The target was a KTSC domain-containing protein from Aliarcobacter.

Target sequence: MEMIPVSSSAISHIGYDKNTKQMKITFKGSGTYDYCNVPESVFEAFKNASSIGTHYSKYIKDKYNCF

Starting nanobody, numbered sequentially along its chain: QVQLVETGGGLVQPGGSLRLSCTASGFTFSDHSMNWVRQAPGKGLEWLSGINSDGDSSYYADSVKGRFTISRDNAKNTLYLQMNSLQPDDTAVYFCAKISEYFDDDTDYPTREKYWGQGTQVTVSS

In silico complex, binder last:
Amino acid sequence: MEMIPVSSSAISHIGYDKNTKQMKITFKGSGTYDYCNVPESVFEAFKNASSIGTHYSKYIKDKYNCF
Amino acid sequence: QVQLVETGGGLVQPGGSLRLSCTASGFTFSDHSMNWVRQAPGKGLEWLSGINSDGDSSYYADSVKGRFTISRDNAKNTLYLQMNSLQPDDTAVYFCAKISEYFDDDTDYPTREKYWGQGTQVTVSS
């Protein structure tokens, strides 16, 4: 999947595969985390958010964790 | 405190059906993706299915795809697993499960914890 750089204090890159609905988020202080069952519209809203970090906290956190 | 309470287990014959329920409390259920997992006698936990927080996307392990259906009712804080075409190999304790993320400002990345309930026994035998 293509990893896209983003402007955030905590997050460096995001990526999405529409066929598997897998999303990846790379955190500057750690590494890449997997997210599962993510609709394409959710990723597009995240990618286009005015604040990547705030959007993560409101709309991504806890909602798409892979088990 | 997080509480997850599984119900609906029992004894069924091969080919039978059961519907499991999981009632959640102690957290905002509609903010969390949820999962079903099981543990057969003497084995580790096997992940079966997951559903996103608003219920519009779900996915399944190959072993249950086509036979099991995950769903949720966020107004009732309840997760469901419809199990059809049950086989003896489906005999296990079934748990509903979640992962919580804790975002520490000092570390700028999430930490994750897994939670599950006491489980409900499903036995498939003739």
């Amino acid at each position: 999947m293509e990893m896209i750089p983003v402007s955030s204090s905590a997050i460096s890159h995001i990526g999405y595969d529409k066929n598997t609905k897998q999303m990846k988020i790379t955190f500057k202080g750690s590494g890449t985390y997997d997210y599962c069952n993510v609709p394409e519209s959710v990723f597009e809203a995240f990618k286009n958010a005015s604040s990547i970090g705030t959007h993560y906290s409101k709309y991504i956190k806890d909602k798409y964790n892979c088990f | 405190q997080v509480q997850l309470v599984e119900t609906g287990g029992g004894l069924v014959q091969p080919g039978g059906s059961l519907r499991l329920s999981c009632t959640a409390s102690g957290f905002t259920f509609s903010d969390h993706s949820m999962n079903w997992v099981r543990q057969a006698p003497g084995k580790g936990l096997e992940w079966l299915s997951g559903i996103n927080s608003d219920g519009d996307s779900s996915y399944y392990a190959d072993s249950v795809k086509g036979r099991f259906t995950i769903s949720r009712d966020n107004a009732k804080n309840t997760l469901y697993l419809q199990m059809n075409s049950l086989q003896p190999d489906d005999t296990a304790v079934y748990f509903c499960a979640k992962i919580s993320e804790y975002f520490d400002d000092d570390t700028d990345y999430p930490t994750r914890e897994k939670y599950w309930g006491q489980g409900t026994q499903v036995t498939v035998s003739s």

All structures and binding effects described here were predicted by computation, and none was measured.

The first candidate carried K98Y, replacing a CDR3 lysine that only grazed the target's Phe67. It ranked far higher than the start and became the reference. The tyrosine likewise just brushed Phe67, and the binder's Asp31 lost its salt bridge to target Lys63, so the contacts did not explain the gain.

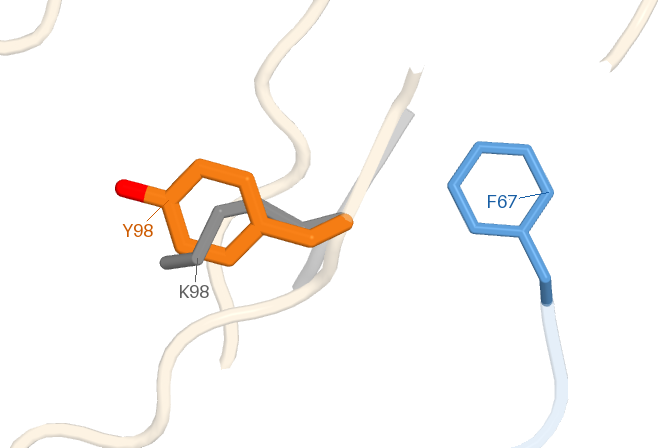
K98Y beside target Phe67, with the old side chain gray, the new one orange and the target blue. Here and below, any dashes link polar atoms that lie close in one sampled model; the text goes by what most predictions agree on, which may be fewer bonds.

Y98V, P110F and R112K came next, all in CDR3. Tyr98 had skimmed the target's Phe67, Pro110 had rested on its Phe27 and Tyr33, and Arg112 had hydrogen-bonded to its Asn65 and Asp34 backbone. The candidate ranked far worse. Lys112 preserved those bonds, but Phe110 lost a backbone bond to Tyr33 and reached target Tyr56, possibly crowding out the binder's Phe103, which left that ring.

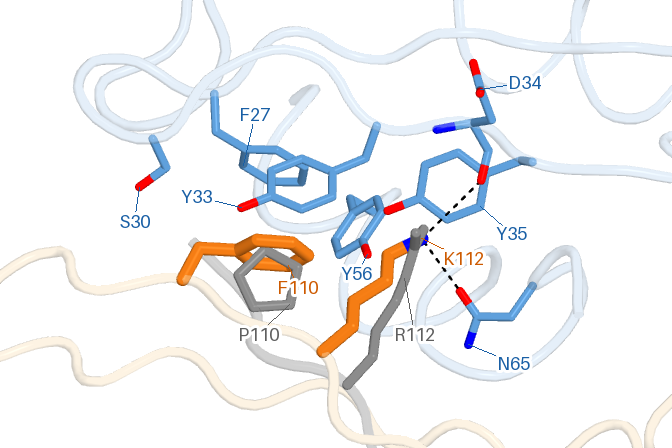
R112K and P110F with target Phe27, Tyr33, Tyr56 and Asn65.

H32S and P110H replaced a CDR1 histidine lying against target Asp62 and the proline on target Phe27 and Tyr33. This pair ranked lower than the reference. His110 added a hydrogen bond to target Tyr56, but Ser32 scarcely reached Asp62 and the binder's Tyr109 left target Phe27 and Gly29. The losses may have outweighed the new bond.

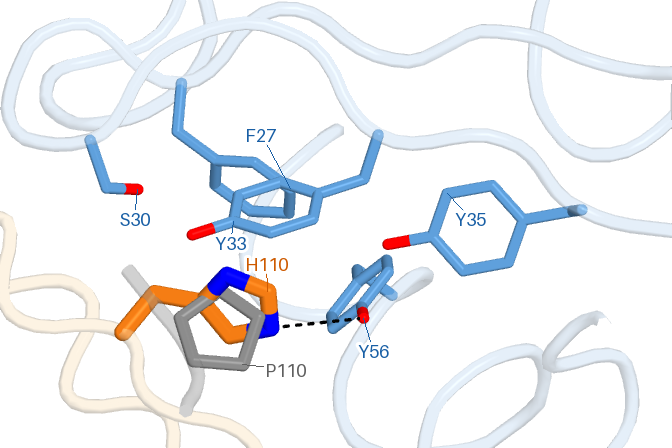
P110H among target Phe27, Tyr33 and Tyr56.

In CDR1, S33L and N35Y replaced a serine bonded to the target backbone at Asp62 and Lys63, and an asparagine touching target Phe67. The result ranked worse. Leu33 lay against target Lys63 and Tyr64, while Tyr35 of the binder bonded to the target's Asn65 backbone. Losing serine's side-chain bond or accommodating the bulky tyrosine could have been the cost.

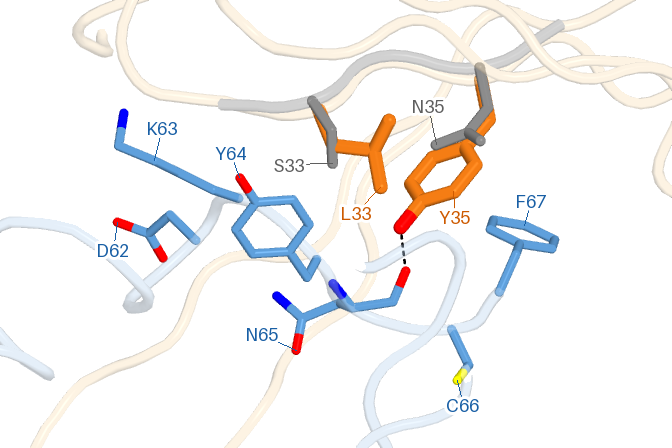
S33L and N35Y along target Asp62 to Phe67.

Another candidate combined H32S and P110H with D108G. The old histidine had touched target Asp62, the proline target Phe27 and Tyr33, and the CDR3 aspartate target Ala10. It ranked better, and all three replacements entered the reference. Gly108 paired backbone to backbone with target Gly29, and His110 hydrogen-bonded to target Tyr35 and Tyr56. Since the other two replacements had ranked lower without it, D108G made the difference here. Glycine tolerates unusual backbone angles and probably let the loop settle closer.

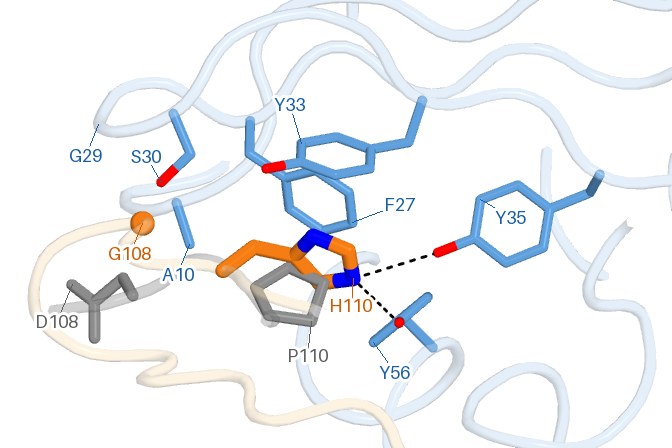
P110H and D108G with target Ala10, Gly29, Tyr35 and Tyr56.

S32Y, D105Q and G108E altered a serine at the fringe of target Asp62, a CDR3 aspartate contacting target Ser9 and Gly53, and the glycine bonded to target Gly29. Together they ranked lower. Tyr32 leaned on Asp62, but the backbone bonds to Ser9 and Gly29 disappeared. Glu108 sat on target Ala10 as aspartate once had, suggesting that the loop had slipped back.

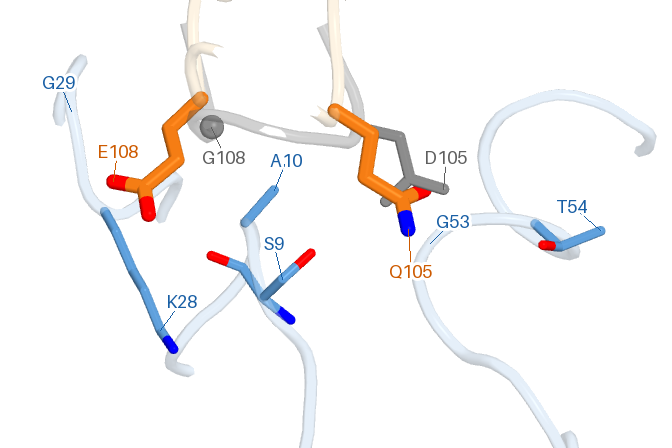
G108E and D105Q near target Ser9, Ala10, Gly29 and Gly53.

S33Y was paired with D105E, at positions where serine had met target Asp62 and Lys63, and aspartate target Ser9 and Gly53. The ranking stayed about level, and neither was kept. Tyr33 of the binder gained a hydrogen bond to target Asn37, as did Glu105 to target Thr54. Such bonds may merely have replaced bonds to water.

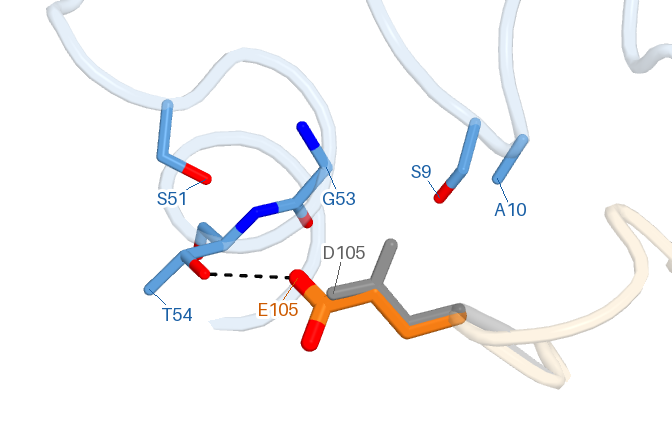
D105E with target Ser9, Gly53 and Thr54.

D31Y, Y98F and E101K followed. Asp31 had formed a salt bridge with target Lys63, Tyr98 had grazed target Phe67, and Glu101 in CDR3 had hydrogen-bonded to target Tyr35, Tyr56 and Asn65. This candidate ranked far lower. It could not be placed reliably on the target, so its contacts were unknown. Lysine cannot accept hydrogen bonds as glutamate does, a plausible cause, although the salt-bridging aspartate was also gone.

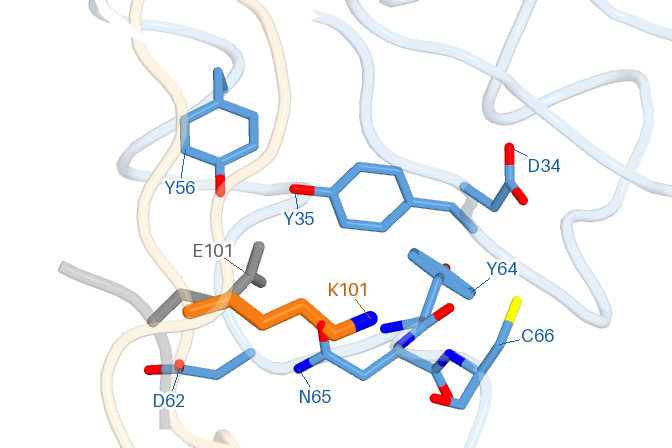
E101K laid onto the earlier design's pose, with target Tyr35, Tyr56 and Asn65.

G108S alone added a small side chain where glycine had bonded to the target's Gly29 backbone. It ranked far worse. Ser108 found other target partners in Ser9, Ala10, Lys28 and Ser30, but lost Gly29, and the binder's Phe103 left target Ile11. Even serine apparently disturbed the fit of the loop.

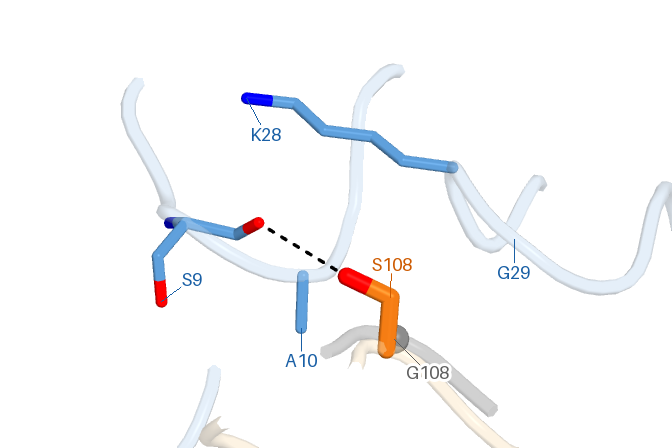
G108S beside target Ser9, Ala10, Lys28 and Gly29.

I99T and E101H replaced a CDR3 isoleucine resting on target Asn65 and Phe67, and the glutamate bonded to target Tyr35, Tyr56 and Asn65. The pair ranked far below the reference. Thr99 bonded to the target's Cys66 backbone but gave up the packing, and of those three side-chain bonds His101 kept only the one to Tyr35. Either loss could have mattered.

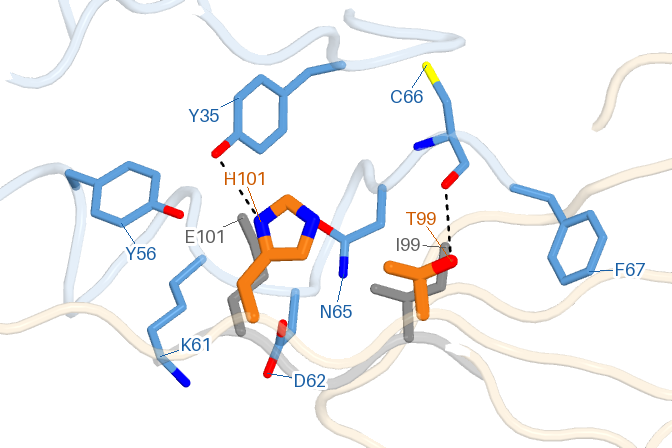
E101H and I99T with target Tyr35, Tyr56, Asn65 and Phe67.

S32K introduced a positive charge where serine had hardly touched target Asp62. The candidate ranked about the same, and the reference stood. Lys32 formed a salt bridge with Asp62, while the binder's Lys114 left target Phe67. The cost of ordering and desolvating a flexible lysine may have cancelled the attraction.

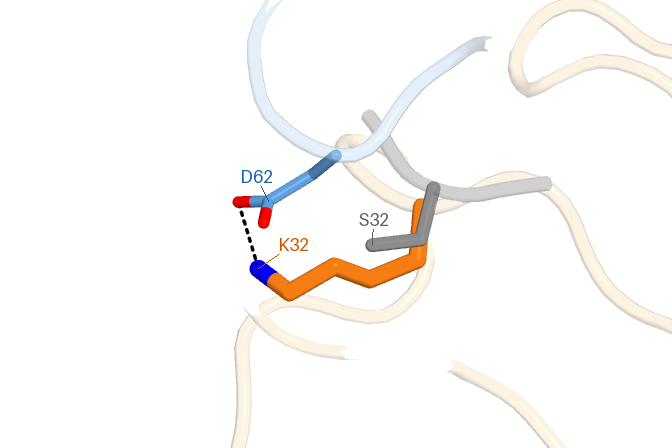
S32K next to target Asp62.

With G108L, a branched hydrocarbon side chain arrived at the position paired with target Gly29. The ranking was far lower. Leu108 lay on target Ser9 and Ala10 without the Gly29 bond, and the binder's Phe103, Asp105 and His110 all lost contacts. As with serine, the disturbance seemed to spread along the loop.

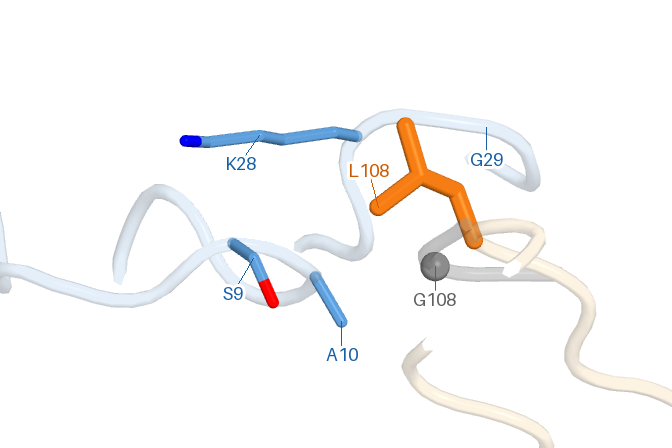
G108L beside target Ser9, Ala10 and Gly29.

R112Q removed the charge from a residue that lay on target Tyr33 and bonded to target Asp34 and Asn65. It ranked roughly even with the reference and was not carried forward. Gln112 retained the Tyr33 and Asn65 contacts, suggesting that neither the charge nor the Asp34 bond was essential.

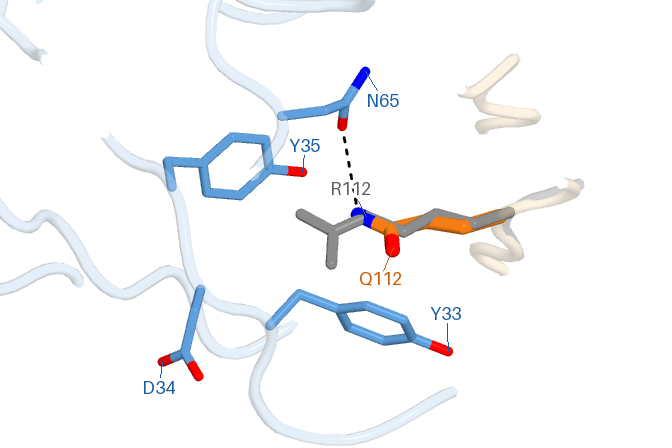
R112Q with target Tyr33, Asp34 and Asn65.

Y59D, S100D and E101D changed a CDR2 tyrosine on target Asn37, a CDR3 serine brushing target Asp62, and the glutamate linking target Tyr35, Tyr56 and Asn65. This combination ranked far worse. Asp59 and Asp100 made no lasting contact, and Asp101 held Tyr56 but lost Tyr35 and Asn65. Aspartate was perhaps too short, though the added negative charge near Asp62 could also have contributed.

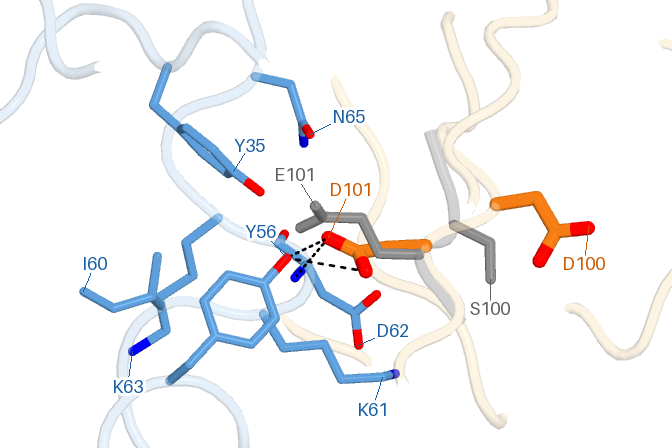
E101D and S100D with target Tyr35, Tyr56, Asp62 and Asn65.

E101W replaced only that glutamate, the partner of target Tyr35, Tyr56 and Asn65. It ranked far lower. Trp101 settled against target Lys61 and Asp62 without those three bonds, and the binder's Asp31 and Ser33 lost backbone bonds. A large indole apparently could not substitute for a carboxylate among hydrogen-bond donors.

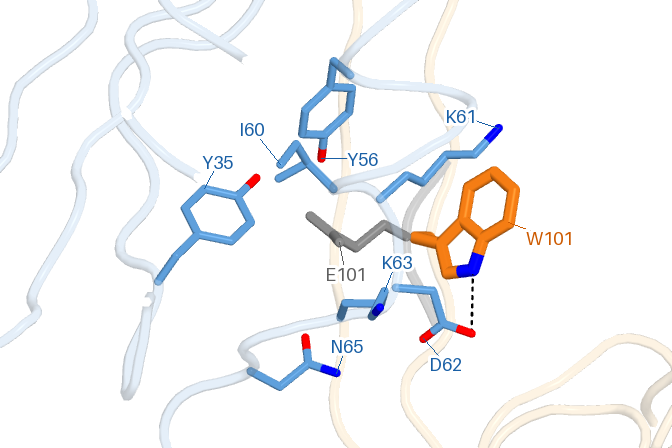
E101W with target Tyr35, Tyr56, Lys61 and Asp62.

S33R and Y98K replaced the serine contacting target Asp62 and Lys63 and the tyrosine skimming target Phe67. The candidate ranked higher and became the reference. Arg33 hydrogen-bonded to the target backbone at Cys36, Asn37, Lys63, Tyr64 and Asn65, whereas the restored Lys98 remained peripheral. Arginine's guanidinium group suits a cluster of carbonyl oxygens and offered a likely explanation, but neither replacement was tested alone on this reference.

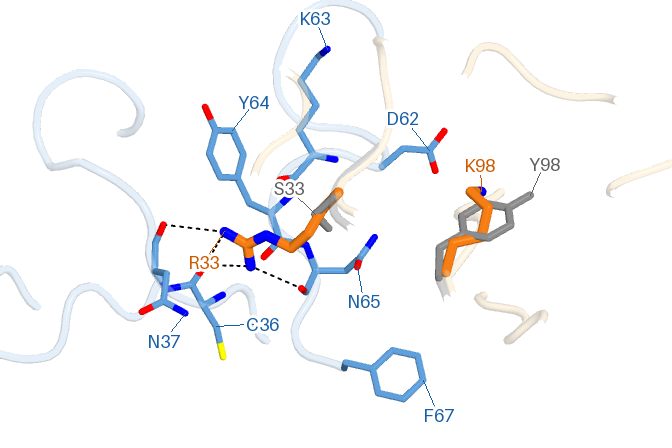
S33R and Y98K with target Cys36, Asn37, Asp62 to Asn65, and Phe67.

That candidate was the best overall and ranked far higher than the start, from which it differed by H32S, S33R, D108G and P110H.

Final sequence: QVQLVETGGGLVQPGGSLRLSCTASGFTFSDSRMNWVRQAPGKGLEWLSGINSDGDSSYYADSVKGRFTISRDNAKNTLYLQMNSLQPDDTAVYFCAKISEYFDDDTGYHTREKYWGQGTQVTVSS

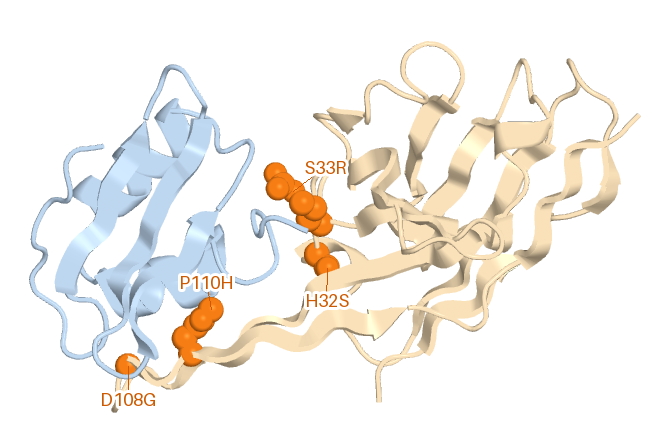
The final complex, with the target pale blue, the binder pale orange and side chains differing from the start as orange spheres.

For this target, the predictions most clearly favored two CDR3 residues: Glu101, with the reach and chemistry to bond to target Tyr35, Tyr56 and Asn65, and Gly108, whose backbone met target Gly29. The best design also offered Arg33 as a long hydrogen-bond donor to the target backbone, and His110 as a polar ring among target Phe27, Tyr33 and Tyr56, although neither was assessed alone. Nonpolar packing came from the binder's Val37, Trp47, Ala97 and Ile99 around target Phe67, and from its Phe103 near target Ile11 and Phe27.

Predicted binding changed little with lysine at binder position 32 or glutamine at 112, and extra polar contacts did not reliably improve it. The replacements to avoid were those at 101 and 108: every candidate that gave up the glutamate or the glycine ranked lower, usually by a wide margin.